# A minibinder against a CinA C-terminal domain

The surface covered by this binder spans a helix of the target and the edge of the β-sheet beside it. The target is a CinA C-terminal domain-containing protein from Microbacterium, possibly one domain of it, and the binder has 68 residues. Every structure and binding effect described here is predicted by computation, not measured.

Target sequence: MTHIEELARRAQETGTVIAVAESLTSGNLAATIGAAEGAGDWFAGGVVAYRLETKHRVLDLAEGIDPCSPECAEQLARAVRDLTGADLAVSATGVGGPEPHDGHEPGTVYLGWSDGDATGHVLLELDGEPEQVIDGSVNAALGLLIDRMRR

Starting binder: MKKEELKKNYEFSKELIDILAEANKSGNRVKIFKDEDGIAIEVEKKNEKLIEKLEKLGYKVIEVKPKK

Folding the sequences together gives this model.
């Protein structure tokens, strides 16, 4: 069973509404989730906050926060959860490459999560081409959602 | 599915994601590679418990000296 098939099954079973915030993944996470069977029942949607200003304006990112950081990932997840009314949210922010950005190596990705009571993050330091980093980030974000989704 | 496509894509188990999240809370970082045999993970040698967990899941672990 793929991650998206498992996510869809568990979201239906638990009645958990999820949302996403994306930067480097550029909407690929939302597109993957939205294509899942029955997504209209449990997927609230999300925000593609590609630019730092969009993170500030739409997702209330605090000034001075590095967009490639655990703090950013956690704030984005919390904000999109609040904005959408979801039960659980995940975020993805980082450097897809091929070039470093603001002192971060390509493949440096923070995933954030929020369930309303707590937040957390996961750091991925992935090798590979930008497409592989993005695809890996999407796969890991789905795994994180499944892991955080309680019974 | 083509063999080439299978080798290109990262696939992260939920168990790996949980282990990484726990390690990151303690300030531990790992580098993740994709090679011919699958996912390989660089871990600082001092992190014996993390190495054990990753090897139990079947990942190739590359032990490295601590960063200065």
């Amino acid at each position: 069973m793929t991650h998206i098939e498992e996510l869809a099954r568990r979201a239906q079973e638990t009645g958990t509404v999820i949302a996403v915030a994306e930067s480097l993944t550029s909407g690929n996470l939302a597109a993957t989730i939205g294509a899942a069977e029955g997504a209209g029942d449990w997927f609230a949607g999300g925000v593609v906050a590609y630019r730092l200003e969009t993170k500030h304006r739409v997702l209330d990112l605090a000034e001075g926060i590095d967009p490639c950081s655990p703090e950013c990932a956690e704030q984005l997840a919390r904000a999109v959860r609040d904005l959408t009314g979801a039960d659980l949210a995940v975020s993805a922010t980082g450097v897809g490459g091929p070039e470093p950005h603001d002192g971060h190596e390509p493949g440096t990705v923070y995933l954030g999560w929020s369930d309303g009571d707590a937040t957390g993050h996961v750091l991925l330091e992935l090798d590979g081409e930008p497409e592989q980093v993005i695809d890996g980030s999407v796969n890991a974000a789905l795994g994180l959602l499944i892991d955080r989704m309680r019974r | 599915m083509k063999k080439e496509e299978l080798k290109k894509n990262y696939e992260f188990s939920k168990e790996l994601i949980d282990i990484l999240a726990e390690a990151n809370k303690s300030g531990n970082r790992v580098k993740i590679f994709k090679d011919e045999d699958g996912i390989a993970i660089e871990v600082e040698k001092k992190n014996e418990k993390l190495i054990e967990k990753l090897e139990k899941l079947g990942y190739k672990v590359i032990e490295v000296k601590p960063k200065k």

Each mutant is compared with the baseline, the best design up to that point. All mutations are in the binder.

## The second helix and the sheet edge

N24Q+K65E decreases predicted affinity. N24, in the binder's second helix, lies against target L123 and hydrogen-bonds to its backbone, while K65, in a loop, has no lasting contact. Glutamine's extra length may fit less well, but the mutant cannot be placed reliably on the target, so this is conjecture.

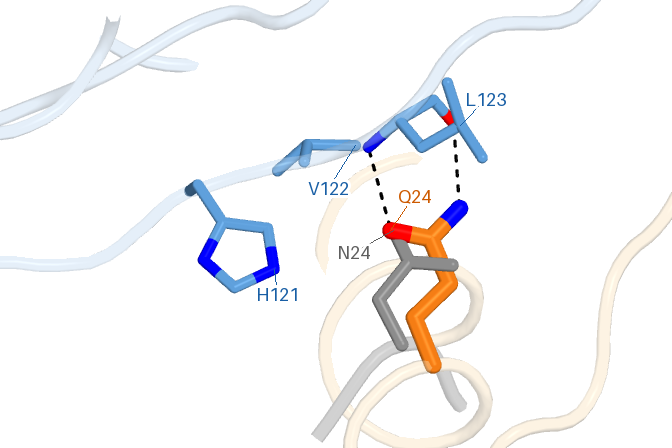
N24Q near target H121, V122 and L123, with the old side chain gray, the new one orange and target residues blue. Throughout, dashed lines are the polar contacts of just the one model drawn; the description keeps to bonds found in a majority of the models.

R29Y+F33D brings a large predicted loss. Binder loop residue R29 rests on target L123 and forms a salt bridge with E125, which tyrosine cannot replace. F33, in the binder's first strand, leans on target D127, where an aspartate would bring like charges together. Either could contribute, though the mutant's binding mode is unresolved.

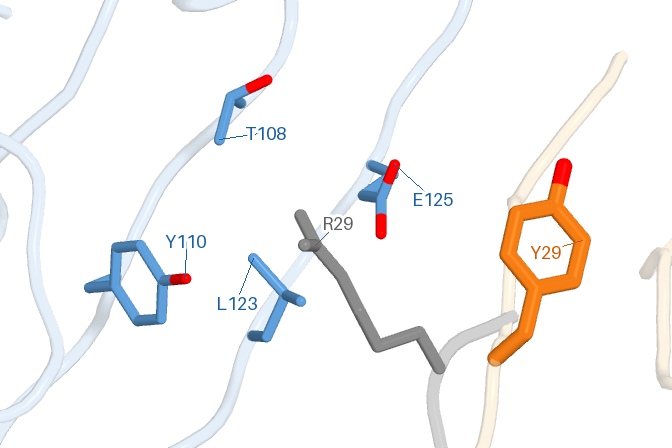
R29Y, overlaid on the earlier design's pose, with target T108, Y110, L123 and E125.

The calculation disfavors K14E+A21M. Both positions are in the second helix: K14 touches target I146 near the like-charged R10, and A21 only grazes H121 and V122. Glutamate might suit R10 but could clash with the acidic E6 and D147. Without a dependable model of the complex, the cause remains open.

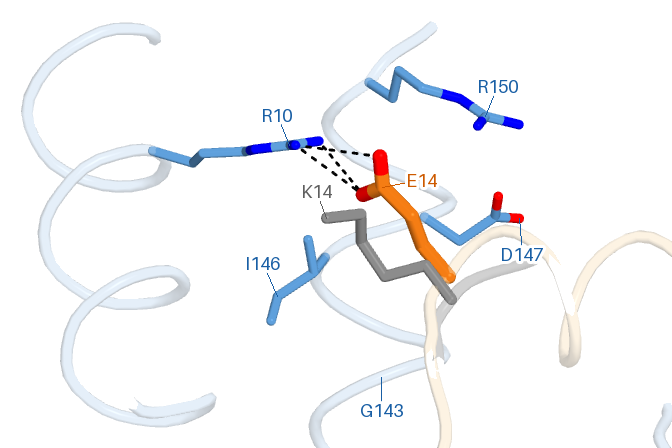
K14E beside target R10, G143, I146, D147 and R150.

## The hydrophobic patch

With F12L+I32N, predicted affinity falls sharply. Binder loop residue F12 covers target L126, G136 and A140, and its backbone hydrogen-bonds to H3 and N139. Strand residue I32 also contacts L126 and pairs, backbone to backbone, with target E125 and D127. No trustworthy pose emerges, but a smaller side chain and a polar one would plausibly leave L126 poorly buried.

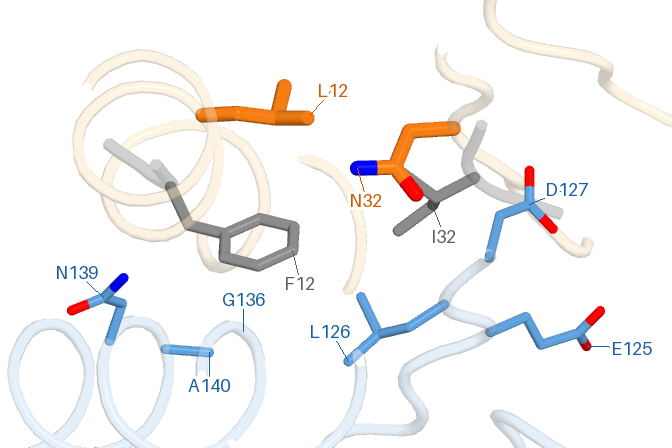
F12L+I32N with target E125, L126, D127, G136, N139 and A140.

I17W+D18N gives a predicted loss. In the second helix, I17 fits against target A140 and L144, and D18 lies near the like-charged D147. Asparagine should relieve that repulsion, whereas tryptophan may be too bulky. The mutant's placement is too uncertain to confirm either idea.

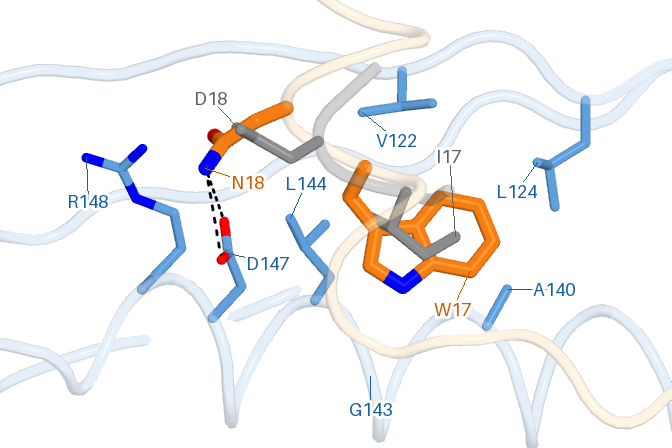
I17W+D18N facing target V122, L124, A140, G143, L144, D147 and R148.

Y10N+F12D is strongly disfavored by the calculation. Binder Y10 shares a loop with F12, lies on target L126, D127 and G136, and hydrogen-bonds to the D127 backbone. Small polar residues probably cannot cover the nonpolar surface beneath these rings, although this complex too is poorly defined.

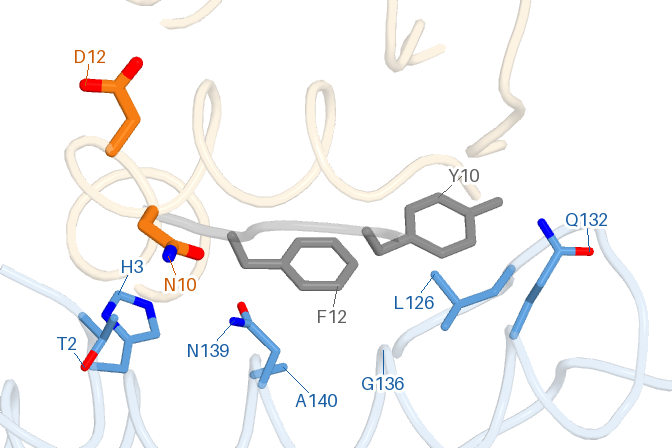
Y10N+F12D, superposed on the earlier design's pose, with target T2, H3, L126, Q132, G136, N139 and A140.

## The second helix and its flanks

A21M+S26E increases predicted affinity and becomes the baseline. Where alanine hardly reached the target, M21 settles against W113, V122 and R148. Position 26, in the same helix, has no persistent contact before or after. A long, flexible side chain filling a hydrophobic gap is the likeliest explanation, though it is not isolated. It also suggests that K14E was the liability in the earlier pairing.

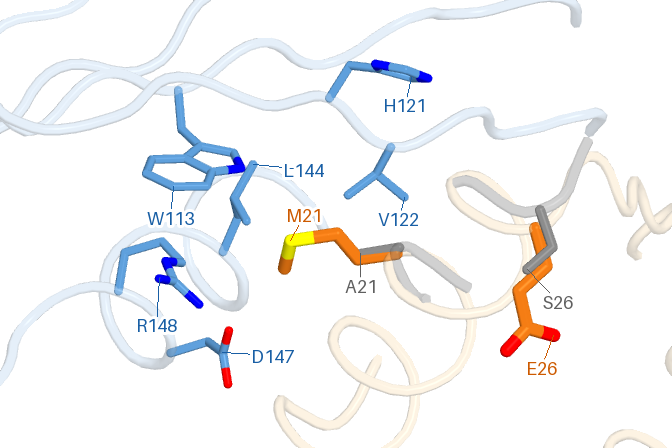
A21M+S26E with target W113, H121, V122, L144, D147 and R148.

Predicted affinity decreases with R29Q+F33Y. Binder Q29 still touches target L123 but loses the salt bridge to E125, while Y33 rests on D127 as phenylalanine did. The missing charge pair is the probable cost.

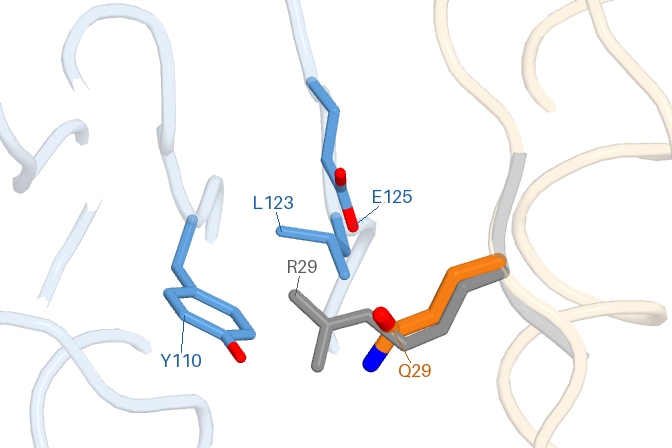
R29Q next to target Y110, L123 and E125.

D18E+N24Q produces a large predicted loss. Binder E18 stays near target D147 but no longer presses against it, and Q24 keeps the contact and hydrogen bond with L123. Binder M21 shifts from target W113 toward L144. These modest changes do not account for so large an effect.

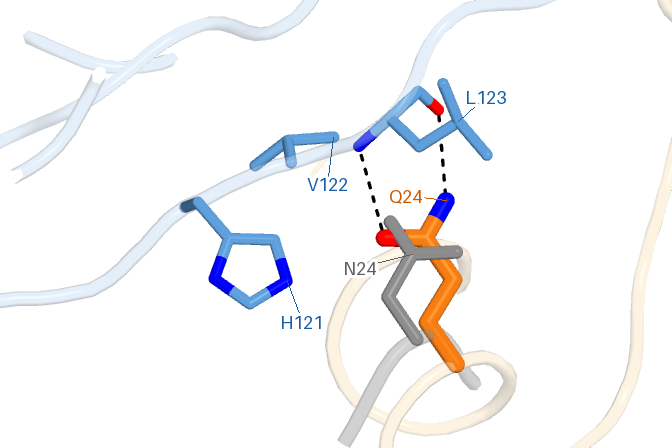
N24Q alongside target H121, V122 and L123.

The calculation favors L16F+D18E, which is carried forward. Position 16, in the second helix, has no stable target contact as leucine or phenylalanine, and E18 lies against target D147 as aspartate did. The contacts leave the gain unexplained, though F16 might improve the binder's own packing. Since D18E is tolerated here, N24Q becomes the likelier culprit in the previous mutant.

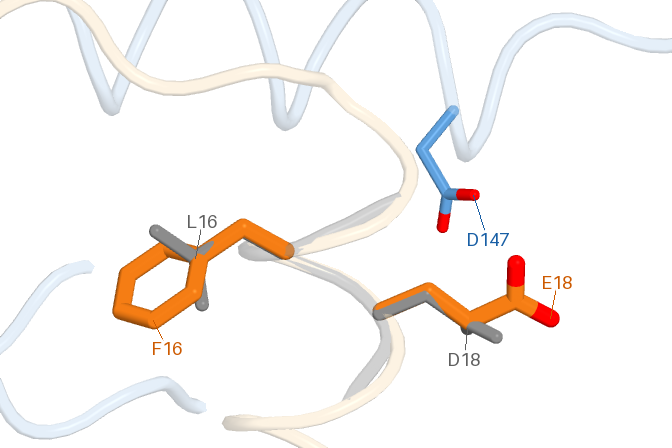
D18E+L16F with target D147.

For K14A+I32F, predicted affinity declines. Binder K14 touches target G143 and I146, whereas A14 touches I146 and D147. F32 contacts E125 and L126 and keeps the backbone pairing with E125, but the bond to D127 passes to binder K34. Binder F12 and I17 gain contact with target N139 and G143 respectively, while N24 and R29 stop packing against L123. The larger ring may be displacing the binder along the sheet edge.

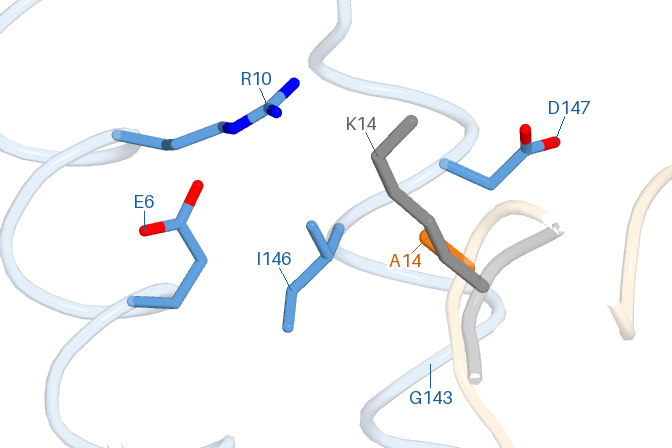
K14A among target E6, R10, G143, I146 and D147.

## The N-terminal loop and the strand region

N9M+K31P lowers predicted affinity steeply. Binder loop position 9 only brushes target D135 with either side chain, and strand position 31 goes from resting on E125 to scarcely meeting it. Proline removes a positive charge near that glutamate and may strain the strand, a plausible but unisolated cause.

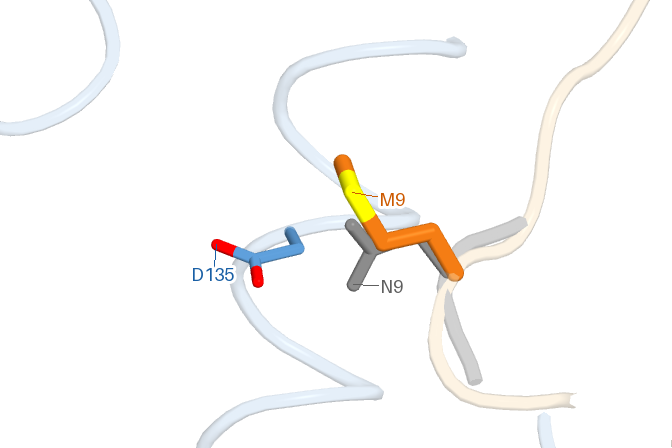
N9M near target D135.

K8S+K49E yields a predicted gain and is the new baseline. Binder K8 has by now only a glancing contact with target Q132, whereas the backbones of S8 and neighboring K7 hydrogen-bond to it. Position 49, in the third helix, makes no regular contact in either form. The smaller serine may let the loop settle closer, although K49E could also contribute.

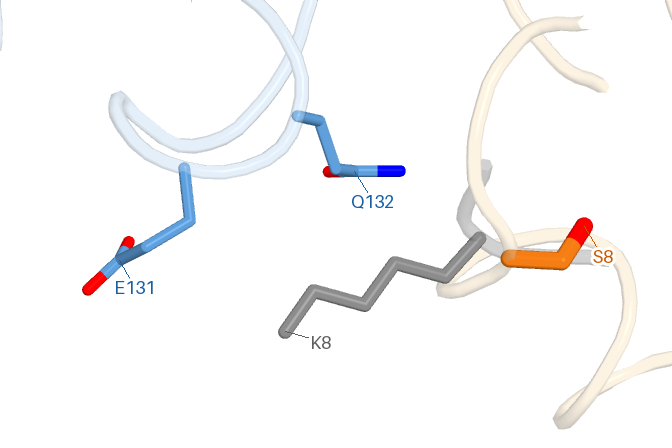
K8S beside target E131 and Q132.

A large predicted loss follows F12L+R29P. Leucine replaces the ring over target L126, G136 and A140, and proline replaces the arginine paired with E125. The mutant has no well-defined pose, so the two effects cannot be separated.

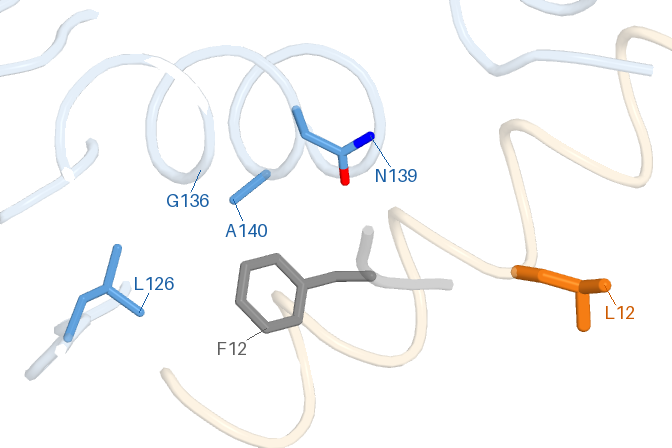
F12L, placed on the earlier design's pose, with target L126, G136, N139 and A140.

The calculation strongly disfavors F12W+F33M. Binder M33 keeps the contact with target D127. W12 lies on N139 and A140, keeps its backbone bond to H3 and hydrogen-bonds to the G136 backbone, but leaves L126. The backbone bond to N139 passes to binder Y10, and K14 and I17 gain contact with target D147 and G143 respectively. Binder L6, K7 and S8 all lose their bonds to Q132, suggesting that the larger ring pushes the loop out of position.

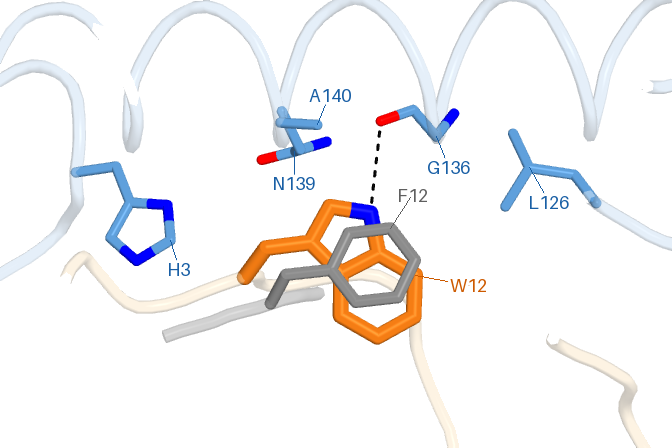
W12 in the F12W mutation, with target H3, L126, G136, N139 and A140.

F12L+M21A greatly decreases predicted affinity. Binder L12 retains the backbone bonds to target H3 and N139 but no longer covers L126, G136 or A140. A21 gives up methionine's contacts with W113, V122, L144 and R148, only skimming H121 and V122. Binder L6 and S8 also lose their bonds to target Q132, as does N9 to D135. Both smaller side chains appear to leave hydrophobic surface unfilled.

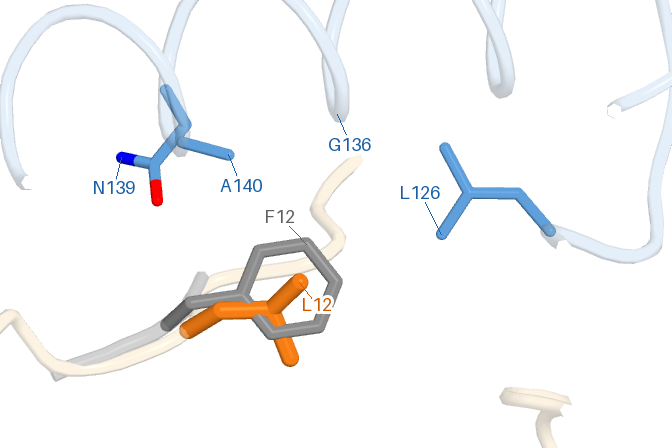
F12L over target L126, G136, N139 and A140.

## The interface as a whole

The best design carries K8S, L16F, D18E, A21M, S26E and K49E. The calculation favors it by a wide margin over the start and models its interface with confidence.

Final binder: MKKEELKSNYEFSKEFIEILMEANKEGNRVKIFKDEDGIAIEVEKKNEELIEKLEKLGYKVIEVKPKK

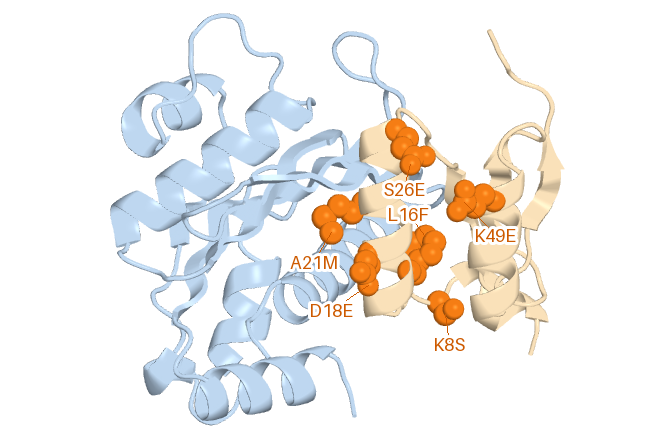
The final complex, with the target pale blue, the binder pale orange and side chains that differ from the start as orange spheres.

The predictions favor a continuous hydrophobic cover of closely fitted side chains. Binder Y10 and F12 supply aromatic rings over target L126 and G136, with I32 also on L126. I17 supplies a medium aliphatic side chain for A140 and L144, L20 meets V122, and position 21 suits a long methionine reaching W113, V122, L144 and R148.

Around this core, the predictions favor specific polar contacts: the short amide of N24 at the target's L123 backbone, a positive R29 for E125, an undistorted strand pairing with E125 and D127, and a small residue at position 8 where the binder backbone meets Q132. K14, which forms a salt bridge with target E6 in the final model, is best retained, and the like charges of binder E18 and target D147 appear tolerable.

The changes to avoid are those found in disfavored mutants: smaller, charged or larger residues at position 12, polar replacements at 10 or 32, bulky rings at 17 or 32, glutamine at 24, loss of the positive charge at 14 or 29, and proline in or near the pairing strand. Because the mutations come in pairs, each of these predicted preferences is an inference.